# An antibody Fv against a helical DUF465 protein

The target is a DUF465 domain-containing protein from Roseobacteraceae, and the sequence used here may be just one domain of it.

Target sequence: MKTKVLERVASVSARVNALKNRKSKLEGEIAAEEGRPAPDTLRLRHLKARKLLIRDQLARYEGVLRTLRPLAGHVAARQKGATG

The binder is an antibody Fv, made of a heavy variable domain (VH) and a light variable domain (VL).

Starting design: VH: EVQLVESGAEVKKPGASVKVSCKASGYTFTNVGIHWVRQAPGQRLEWMGWINPNSGGTKYSQKFQDRVTITRDTSASTAYMELSSLRSEDTAIYYCARGLEEDSGSGSSGLLGDFEYWGQGTLVTVSS VL: QSALTQPASVSGSPGQSITISCTGTSSDVGDLHAVSWFQQHPGKAPKLMLYDVIARPSGVSSRFSGSKSGNTASLTISGLQAEDEADYYCSSGNSDNTVVFGGGTKLTVL

Co-folded model of the target and the binder:
Amino acid sequence: MKTKVLERVASVSARVNALKNRKSKLEGEIAAEEGRPAPDTLRLRHLKARKLLIRDQLARYEGVLRTLRPLAGHVAARQKGATG
Amino acid sequence: EVQLVESGAEVKKPGASVKVSCKASGYTFTNVGIHWVRQAPGQRLEWMGWINPNSGGTKYSQKFQDRVTITRDTSASTAYMELSSLRSEDTAIYYCARGLEEDSGSGSSGLLGDFEYWGQGTLVTVSS
Amino acid sequence: QSALTQPASVSGSPGQSITISCTGTSSDVGDLHAVSWFQQHPGKAPKLMLYDVIARPSGVSSRFSGSKSGNTASLTISGLQAEDEADYYCSSGNSDNTVVFGGGTKLTVL
């Protein structure tokens, strides 16, 4: 039990990083298409729709982390404070 | 061109172990996680686990965590999957796979399940 | 580890559209924000058809499209062709750094 919260924080953080990496690559694709002489508006809508899906997911996982990080700190403090 | 080339077919007895290799080429090996997926004859795909080749960190499916070990050799650009205590129901094709995009060594690619590149599959037959 | 739920089989006639569903549980399994779909012909490795719910890899026909509503992702194949007959799997990443596949759907083209 004591490491499950810490493992959960690590797992969610890694997933957030994966989503941020995908979002960053999408942002590059959008910028490249917007910089073309005649940008493809359908492609841009598709890329932007994908980006919005990722933003929604990141917001959810950031919310999960906001809940878990105080618990992880509390667990670590209890373990460190135990003079056993 | 990205390629994942697996080791050859294996025939094993119950109780033995098998170690399948997956040699990567066409990209920087440490920039992308390697996943292992199996498929018994006529059955569904089952995710077994992955490794971050940069750090060596792993995560396993709960079903296999007591019997599977995933490792890598960065100098050989090769990942390995070892399954111990084999049973007849472990007869399956074992695939290695990687995600569509590189991640500069964070190991985050493939965790979204977007396996663009697959090995050819390794048949492991477990019979008495 | 939970599986994603797919129908065991679907069928359609050439030229029709069909939809294959992929339903996750509400709690821990793939909130379906990064759903992928794979096509698998007999004796072959799976082929990625869709990722990120709606994205097609290079070389995949626009007849394949994806969507998501709540805990259900969908693959739609329009203009059904004989070569579309295959097994189809969805996948999702979980927040605990695991990946899960659906049980698979056999598509038959009549």

Numbering runs sequentially along each chain rather than following an antibody scheme. Binder residues always carry VH or VL, and residues without a prefix belong to the target.

The site lies on helices, from E7 to K25 and from H46 to V64. It is rich in arginine (R8, R15, R22, R50, R60), with nonpolar side chains such as V12, A18, L19 and L53 in between. All structures here are computed, so every effect on binding is a prediction rather than a measurement.

In each round, a script alters the parent, meaning the best design so far, and the variant is compared with that parent.

## The loops facing R15, R22 and R50

Round 1. Would the VL Y51E variant outcompete the parent for the target?

Result: No, the prediction is that it would lose. VL Y51, a framework residue just before CDR-L2, lies against R50 in the parent. Glutamate might seem a natural partner for arginine, yet the variant yields no reliable model of the complex. One inference is that the broad tyrosine ring offers support that a negative charge cannot replace.

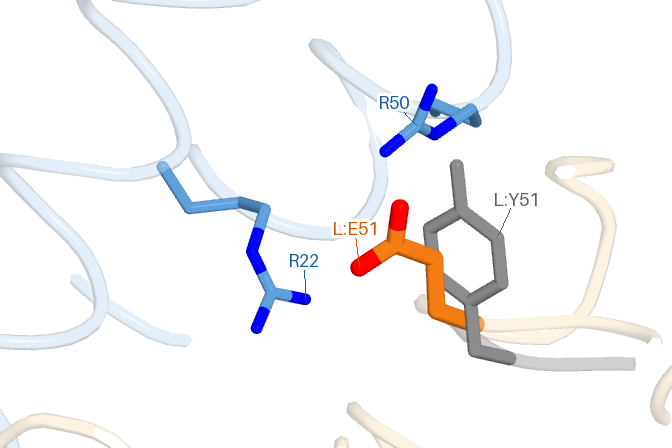
VL Y51E near R22 and R50, with the old side chain in gray, the new one in orange and the target's residues in blue. Dashes in these pictures mark polar contacts in a single prediction; the text follows the consensus of the predictions, so the two can differ.

Round 2. What is the binding verdict on VH L112D with VL G93P?

Result: Unfavorable, with weaker binding predicted. In the parent, VH L112 in CDR-H3 rests on A18 and L19, and VL G93 in CDR-L3 makes a backbone hydrogen bond to R15. The variant cannot be placed with confidence. Aspartate brings charge to a nonpolar patch, while proline restricts the backbone and removes its amide hydrogen. Either could be responsible.

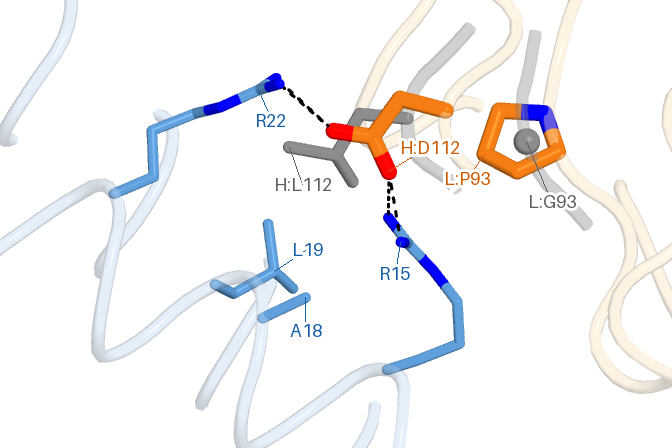
VH L112D and VL G93P, shown with R15, A18, L19 and R22.

Round 3. How does a variant with VH D103W, VL Y51Q and VL G93E bind compared with the parent?

Result: It is predicted to bind more weakly. VH D103 in CDR-H3 only grazes N21 in the parent, whereas the other two positions hold contacts with R50 and R15. No dependable pose emerges, so the three changes cannot be separated. Losing the VL Y51 ring again is one plausible contributor.

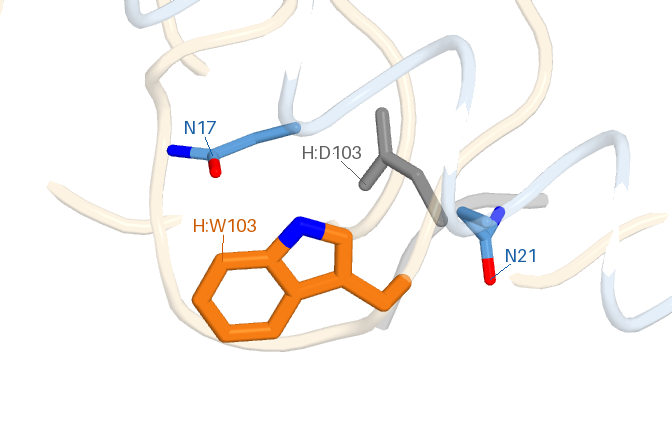
VH D103W beside N17 and N21.

Round 4. True or false: with VL Y51K and VL S95Y, the binder no longer binds as well as the parent.

Result: True, it is expected to bind less well. VL S95 in CDR-L3 hydrogen-bonds to R8 and touches Y61 in the parent, and the variant's position on the target is uncertain. Lysine both removes the ring at VL 51 and brings positive charge toward R50. With that change present, the tyrosine at VL 95 cannot be judged separately.

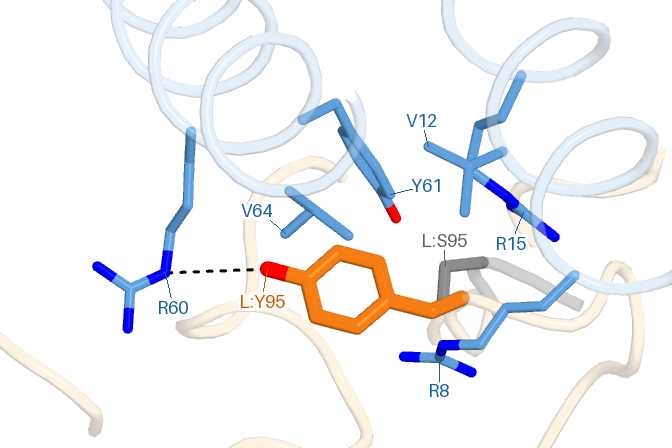
VL S95Y among R8, V12, R15, R60, Y61 and V64.

Round 5. Would the VH E101G variant bind less well than the parent?

Result: Yes, less well, according to the prediction. VH E101 in CDR-H3 lies along R22 and K25 and forms a salt bridge with R22, though it also sits near the like charge of E29. With glycine, the complex is no longer modelled convincingly. Any relief from repulsion seems to be outweighed by losing the side chain or loosening the loop.

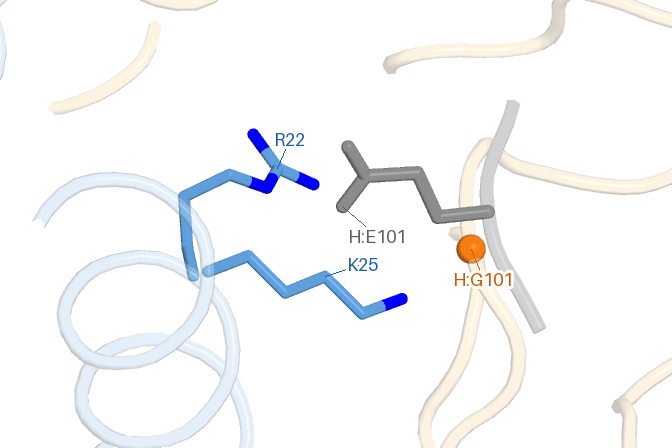
VH E101G next to R22 and K25.

## CDR-L3, its neighbors and the stretch from E7 to R15

Round 6. Is the combination of VL G30W, VL A34S and VL N97Y affinity-enhancing, affinity-reducing or affinity-neutral?

Result: Affinity-enhancing in the prediction, and this variant becomes the parent. In CDR-L1, VL G30 has no steady contact, and the tryptophan replacing it just brushes R60. VL A34 grazes R15, whereas serine hydrogen-bonds to Q57. In CDR-L3, VL N97 touches S11, while tyrosine spreads across R8, S11, V12, R15 and Y61 and adds a backbone hydrogen bond to R15.

Elsewhere, VH E101 loses its salt bridge to R22 and its proximity to E29, and VH E102 settles against R22. The tyrosine makes the most visible new contacts, but this round cannot assign credit to any single change.

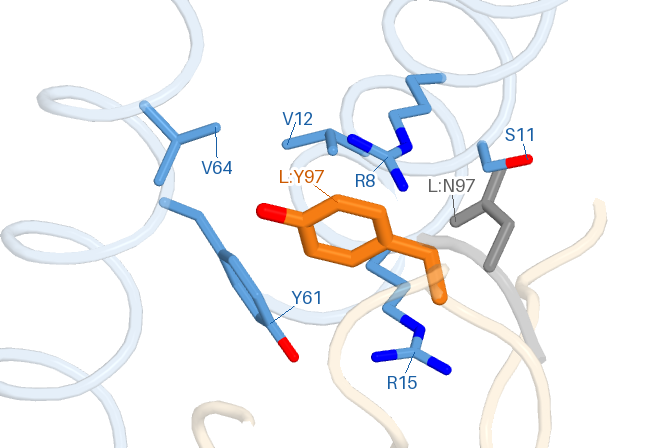
VL N97Y with R8, S11, V12, R15, Y61 and V64, the old binder overlaid on the new pose.

Round 7. Would the VL N94A variant outcompete the parent?

Result: No, it would be expected to lose. VL N94 in CDR-L3 has only a glancing contact with R15, and the alanine actually gains a backbone hydrogen bond to that residue. The contacts do not explain the outcome. Asparagine may help shape the loop.

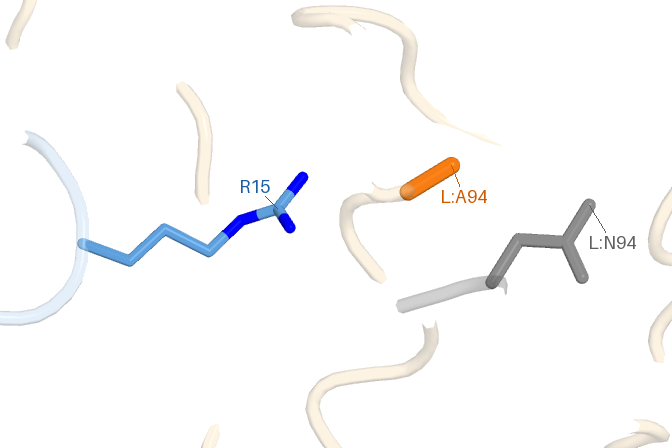
VL N94A beside R15.

Round 8. What is the verdict on VH L100P, VH G110E and VH L111Q together?

Result: Strongly unfavorable, with much weaker binding predicted. All three lie in CDR-H3. In the parent, VH L100 skims R22, VH G110 has no lasting contact, and VH L111 makes a backbone hydrogen bond to R15. No trustworthy pose is found for the variant. Adding a proline, removing a glycine and making a leucine polar could each disturb the loop.

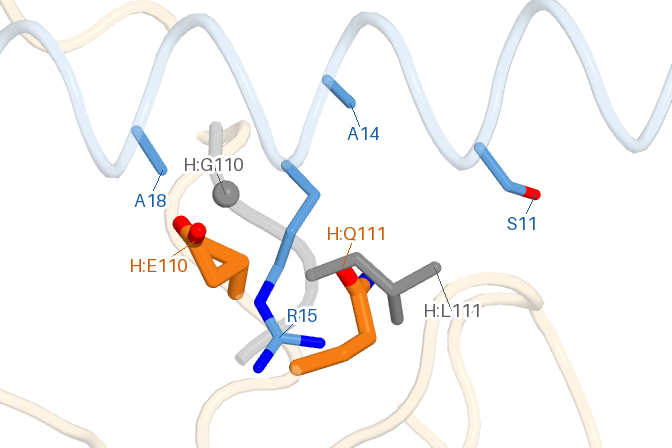
VH G110E and VH L111Q near S11, A14, R15 and A18.

Round 9. How does the VL Y97G variant bind compared with the parent?

Result: It is predicted to bind about as well, so the parent keeps its tyrosine. The ring's broad contact shrinks to a light touch on S11 and R15. Meanwhile VH E101 regains its salt bridge with R22 and VH L111 meets A14, which may compensate. The gain in round 6 apparently does not require the tyrosine, a reminder that an extensive contact can be dispensable.

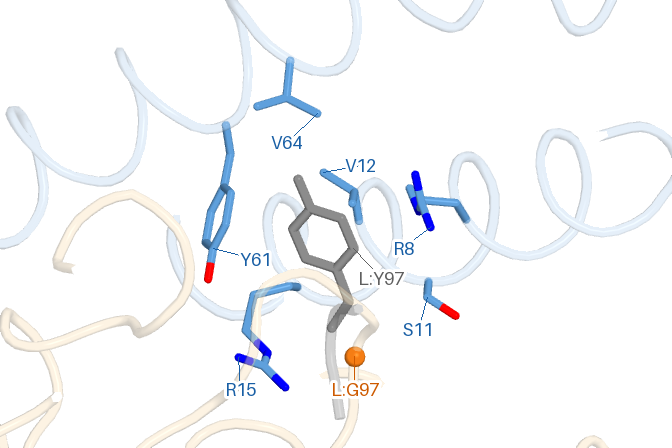
VL Y97G with R8, S11, V12, R15, Y61 and V64.

Round 10. True or false: with VL S95L, the binder no longer binds as well as the parent.

Result: False, it is predicted to bind better, and the leucine is carried forward. In this parent, VL S95 no longer has a steady partner. Leucine nestles against R8, V12 and R15 and makes a backbone hydrogen bond to S11, although VH L111 loses its bond to R15. Arginine has a hydrocarbon stem beneath its charged tip, and those stems together with V12 probably make a good seat for a nonpolar side chain.

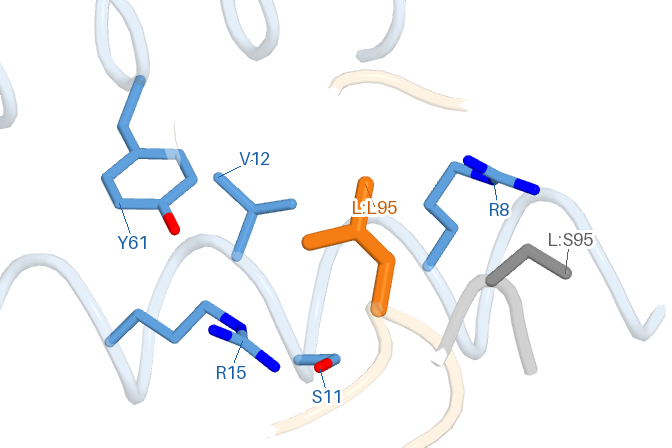
VL S95L among R8, S11, V12, R15 and Y61, the old binder overlaid on the new pose.

Round 11. Would a variant with VH L112M, VL L95I and VL Y97H bind less well than the parent?

Result: Yes, it is computed to bind less well. VH L112 now lies against R15, which methionine scarcely reaches. Isoleucine at VL 95 keeps V12 and the bond to S11, but trades R8 and R15 for Y61. VL Y97, now lying over E7, A10 and S11, gives way to a histidine that contacts and hydrogen-bonds to S11.

A salt bridge from VH K59 to E7 and the bond from VL G93 to R15 also disappear, while VH E101 pairs with R22 and VH L111 meets R15. Even conservative changes can rearrange an interface, and no single one can be blamed here.

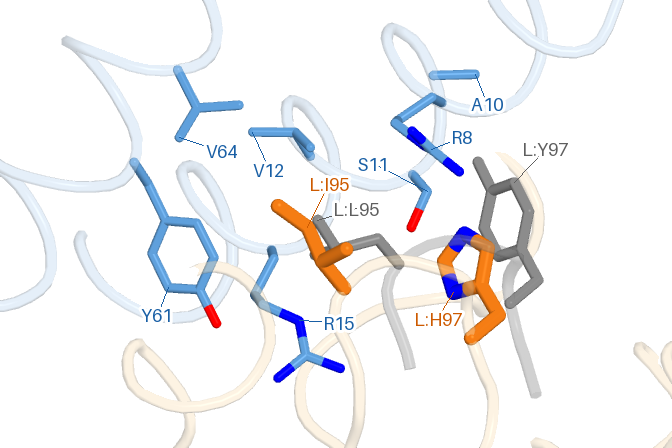
VL L95I and VL Y97H with R8, A10, S11, V12, R15, Y61 and V64.

Round 12. Is VH E102Q with VL D28E affinity-enhancing, affinity-reducing or affinity-neutral?

Result: Affinity-neutral as modelled, and the parent stays. VH E102 rests against R22, and VL D28 in CDR-L1 forms a salt bridge with R8. Neither replacement keeps a steady contact. Both interactions appear expendable in this parent, perhaps because water competes well for exposed charges.

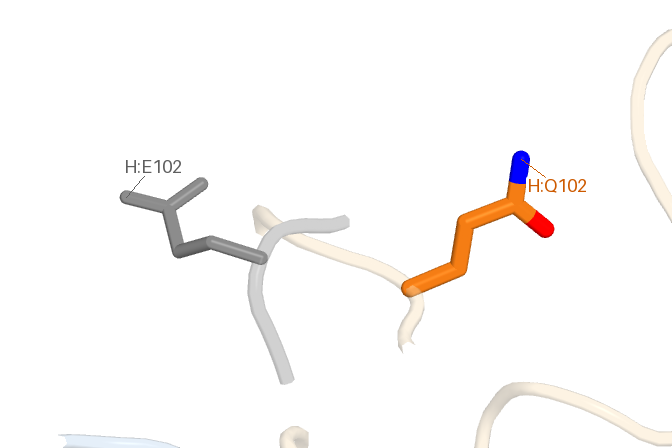
VH E102Q, with the old binder overlaid on the new pose and no target residue close enough to draw.

## CDR-H3 and the VL loops around the central arginines

Round 13. Would the VH L111F variant outcompete the parent?

Result: Yes, the prediction is that it would, and it becomes the parent. Leucine only brushes R15, whereas phenylalanine covers S11, A14 and R15 and makes a backbone hydrogen bond to R15. VH E101 recovers its salt bridge with R22 and VL Y51 comes against the same arginine, though VL N94 loses a bond to R15. The larger, flat side chain probably fits well over the small residues and alongside the arginine.

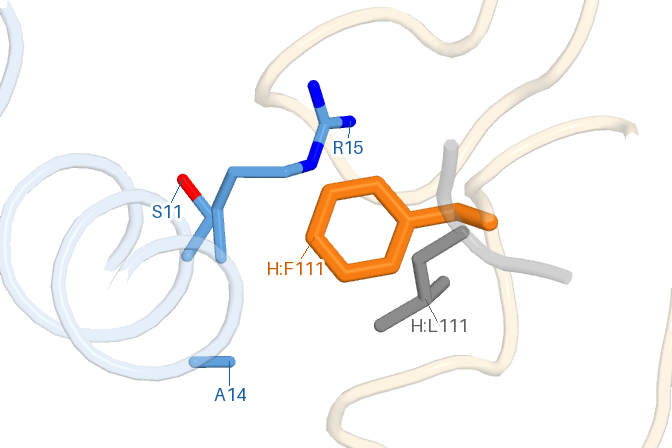
VH L111F against S11, A14 and R15.

Round 14. What is the verdict on VH E101K?

Result: Strongly unfavorable, with far weaker binding predicted. Glutamate lies against R22 and pairs with its charge, while lysine finds no steady partner. VH E102 takes over the salt bridge and VL N94 bonds to R15 again, but these do not rescue the variant. Together with round 5, this suggests that an acid is useful here and that a positive charge near R22 and K25 adds repulsion.

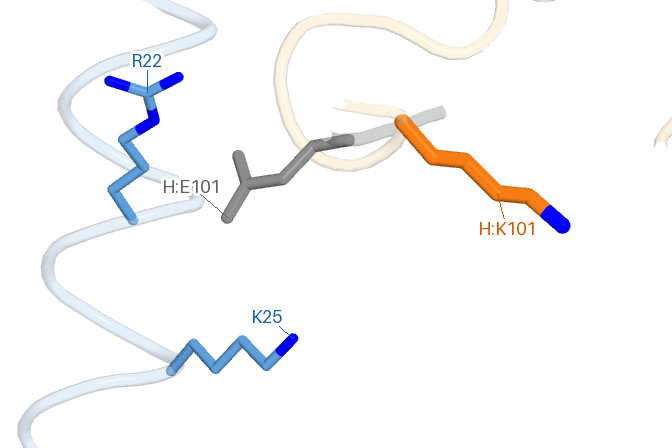
VH E101K near R22 and K25.

Round 15. How does a variant with VH S108Y and VL G93D bind compared with the parent?

Result: More weakly, in the prediction. At VH 108 in CDR-H3, serine and tyrosine both touch A14. At VL 93, aspartate exchanges glycine's backbone hydrogen bond to R15 for a salt bridge. VH F111 gains contact with R22, while VL D52 loses its close fit there. A new salt bridge evidently does not guarantee improvement. Glycine may suit the loop's shape, but its replacements have all come with other changes.

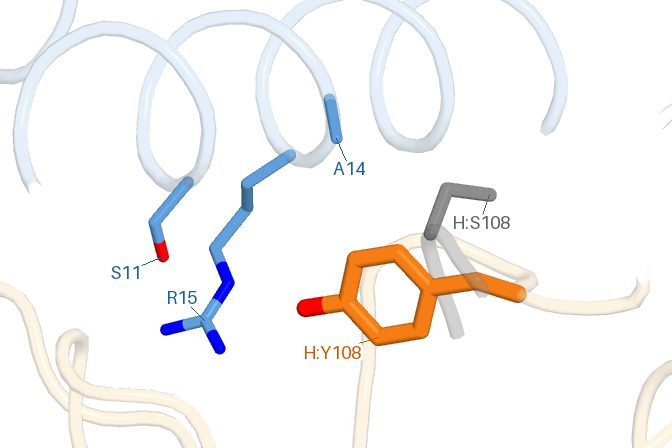
VH S108Y with S11, A14 and R15, the old binder overlaid on the new pose.

Round 16. True or false: with VH F111I, VL D52L and VL D96P, the binder no longer binds as well as the parent.

Result: True, it is expected to bind far less well. The changes remove the ring over R15, take away the CDR-L2 aspartate that pairs with R22, and put proline into CDR-L3 where VL D96 grazes E7. The modelling settles on no credible complex. Weakening the hold on both arginines at once is a plausible cause, though the proline may contribute.

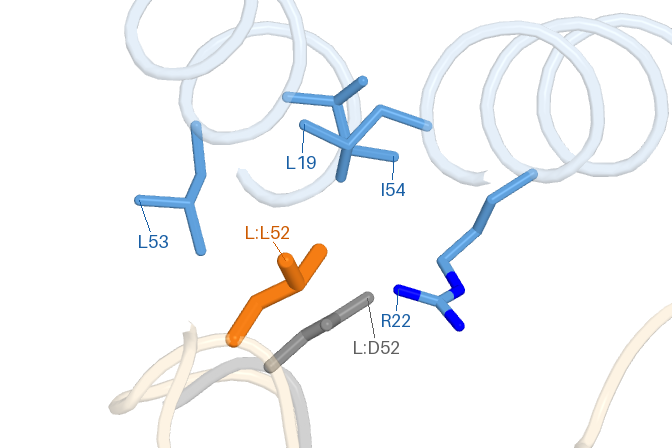
VL D52L among L19, R22, L53 and I54.

Round 17. Would a variant with VL V29Y and VL Y51D bind less well than the parent?

Result: Yes, far less well by prediction. VL V29 in CDR-L1 has no steady target contact, while VL Y51 now leans on R22 and hydrogen-bonds to R50. The variant has no reliable pose. Tyrosine at VL 29 could crowd its own loop, but the outcome also fits the earlier pattern at VL 51, where acidic, neutral polar and basic replacements all appear in variants with weaker predicted binding.

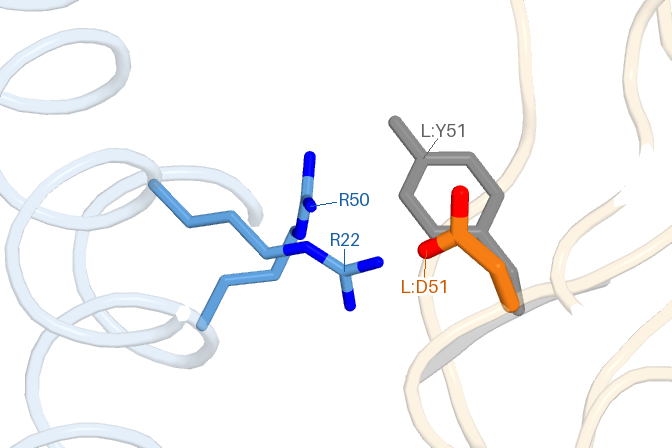
VL Y51D near R22 and R50.

Round 18. Is VH D114E with VL H33L affinity-enhancing, affinity-reducing or affinity-neutral?

Result: Predicted to be affinity-enhancing, and both changes are kept. At VH 114 in CDR-H3, the longer acid preserves the salt bridge with R22. In CDR-L1, VL H33 contacts Q57 and R60 and hydrogen-bonds to R60, whereas leucine merely skims Y61. Its neighbor VL L32, however, now rests on Y61 and forms a backbone hydrogen bond to it, and VH E102 replaces VH E101 in pairing with R22. The benefit may come from these rearrangements, and neither change can be credited alone.

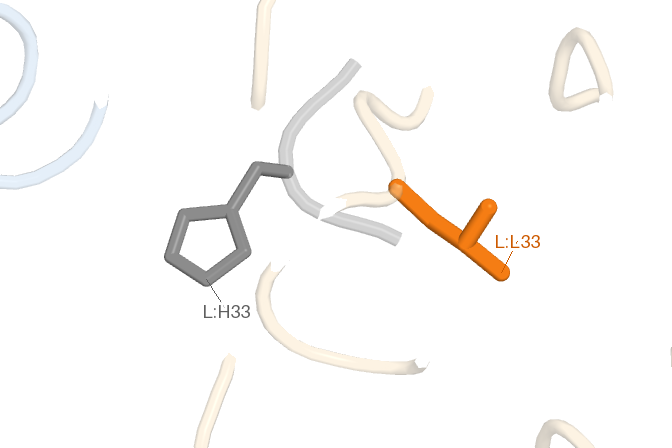
VL H33L, with the old binder overlaid on the new pose and no target residue close enough to draw.

## The interface as a whole

The best design is the round 18 variant, which carries VH L111F and D114E together with VL G30W, H33L, A34S, S95L and N97Y. Its interface is modelled with confidence, and it is predicted to bind far better than the starting design.

Final design: VH: EVQLVESGAEVKKPGASVKVSCKASGYTFTNVGIHWVRQAPGQRLEWMGWINPNSGGTKYSQKFQDRVTITRDTSASTAYMELSSLRSEDTAIYYCARGLEEDSGSGSSGFLGEFEYWGQGTLVTVSS VL: QSALTQPASVSGSPGQSITISCTGTSSDVWDLLSVSWFQQHPGKAPKLMLYDVIARPSGVSSRFSGSKSGNTASLTISGLQAEDEADYYCSSGNLDYTVVFGGGTKLTVL

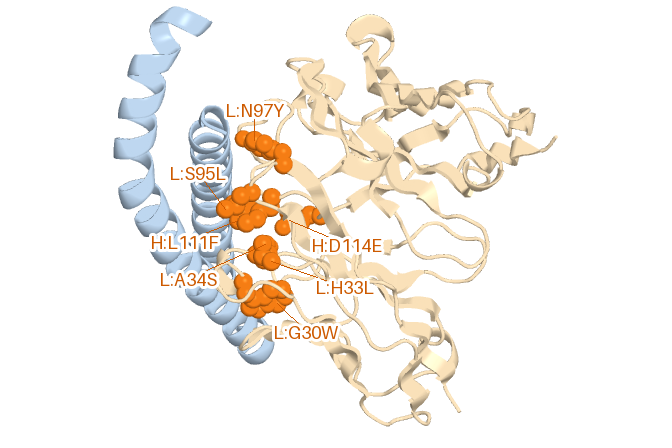
The final complex, with the target in pale blue, the binder in pale orange and side chains that differ from the start as orange spheres.

Around R15, the predictions favor nonpolar side chains and backbone hydrogen bonds. The clearest evidence comes from the two changes that help individually. Leucine at VL 95 sits against R8, V12 and R15, and phenylalanine at VH 111 ends up against R15, A18, L19 and Y61. Backbone bonds to R15 come from VH G110 and from VL L32, G93 and N94.

Around R22, the predictions favor acids, supplied in the final model by VH E102, VH E114 and VL D52, with the ring of VL Y51 alongside. They also favor keeping VH E101, even though its own salt bridge comes and goes. On the other helical stretch, VL I54 covers H46, A49, R50 and L53, and VL D31 pairs with R60, though neither is tested by a change. VL Y97 appears replaceable, at least in the parent where it is changed alone.

The predictions argue against lysine or glycine at VH 101, alanine at VL 94, and trading the VL Y51 ring for a charged or polar side chain. They also advise caution with prolines in the binding loops and with replacing VL G93, although that evidence comes only from combined changes. Despite the target's many arginines, adding acid is no general recipe: the modelled interface favors negative charge at R22 and close nonpolar contact around R15.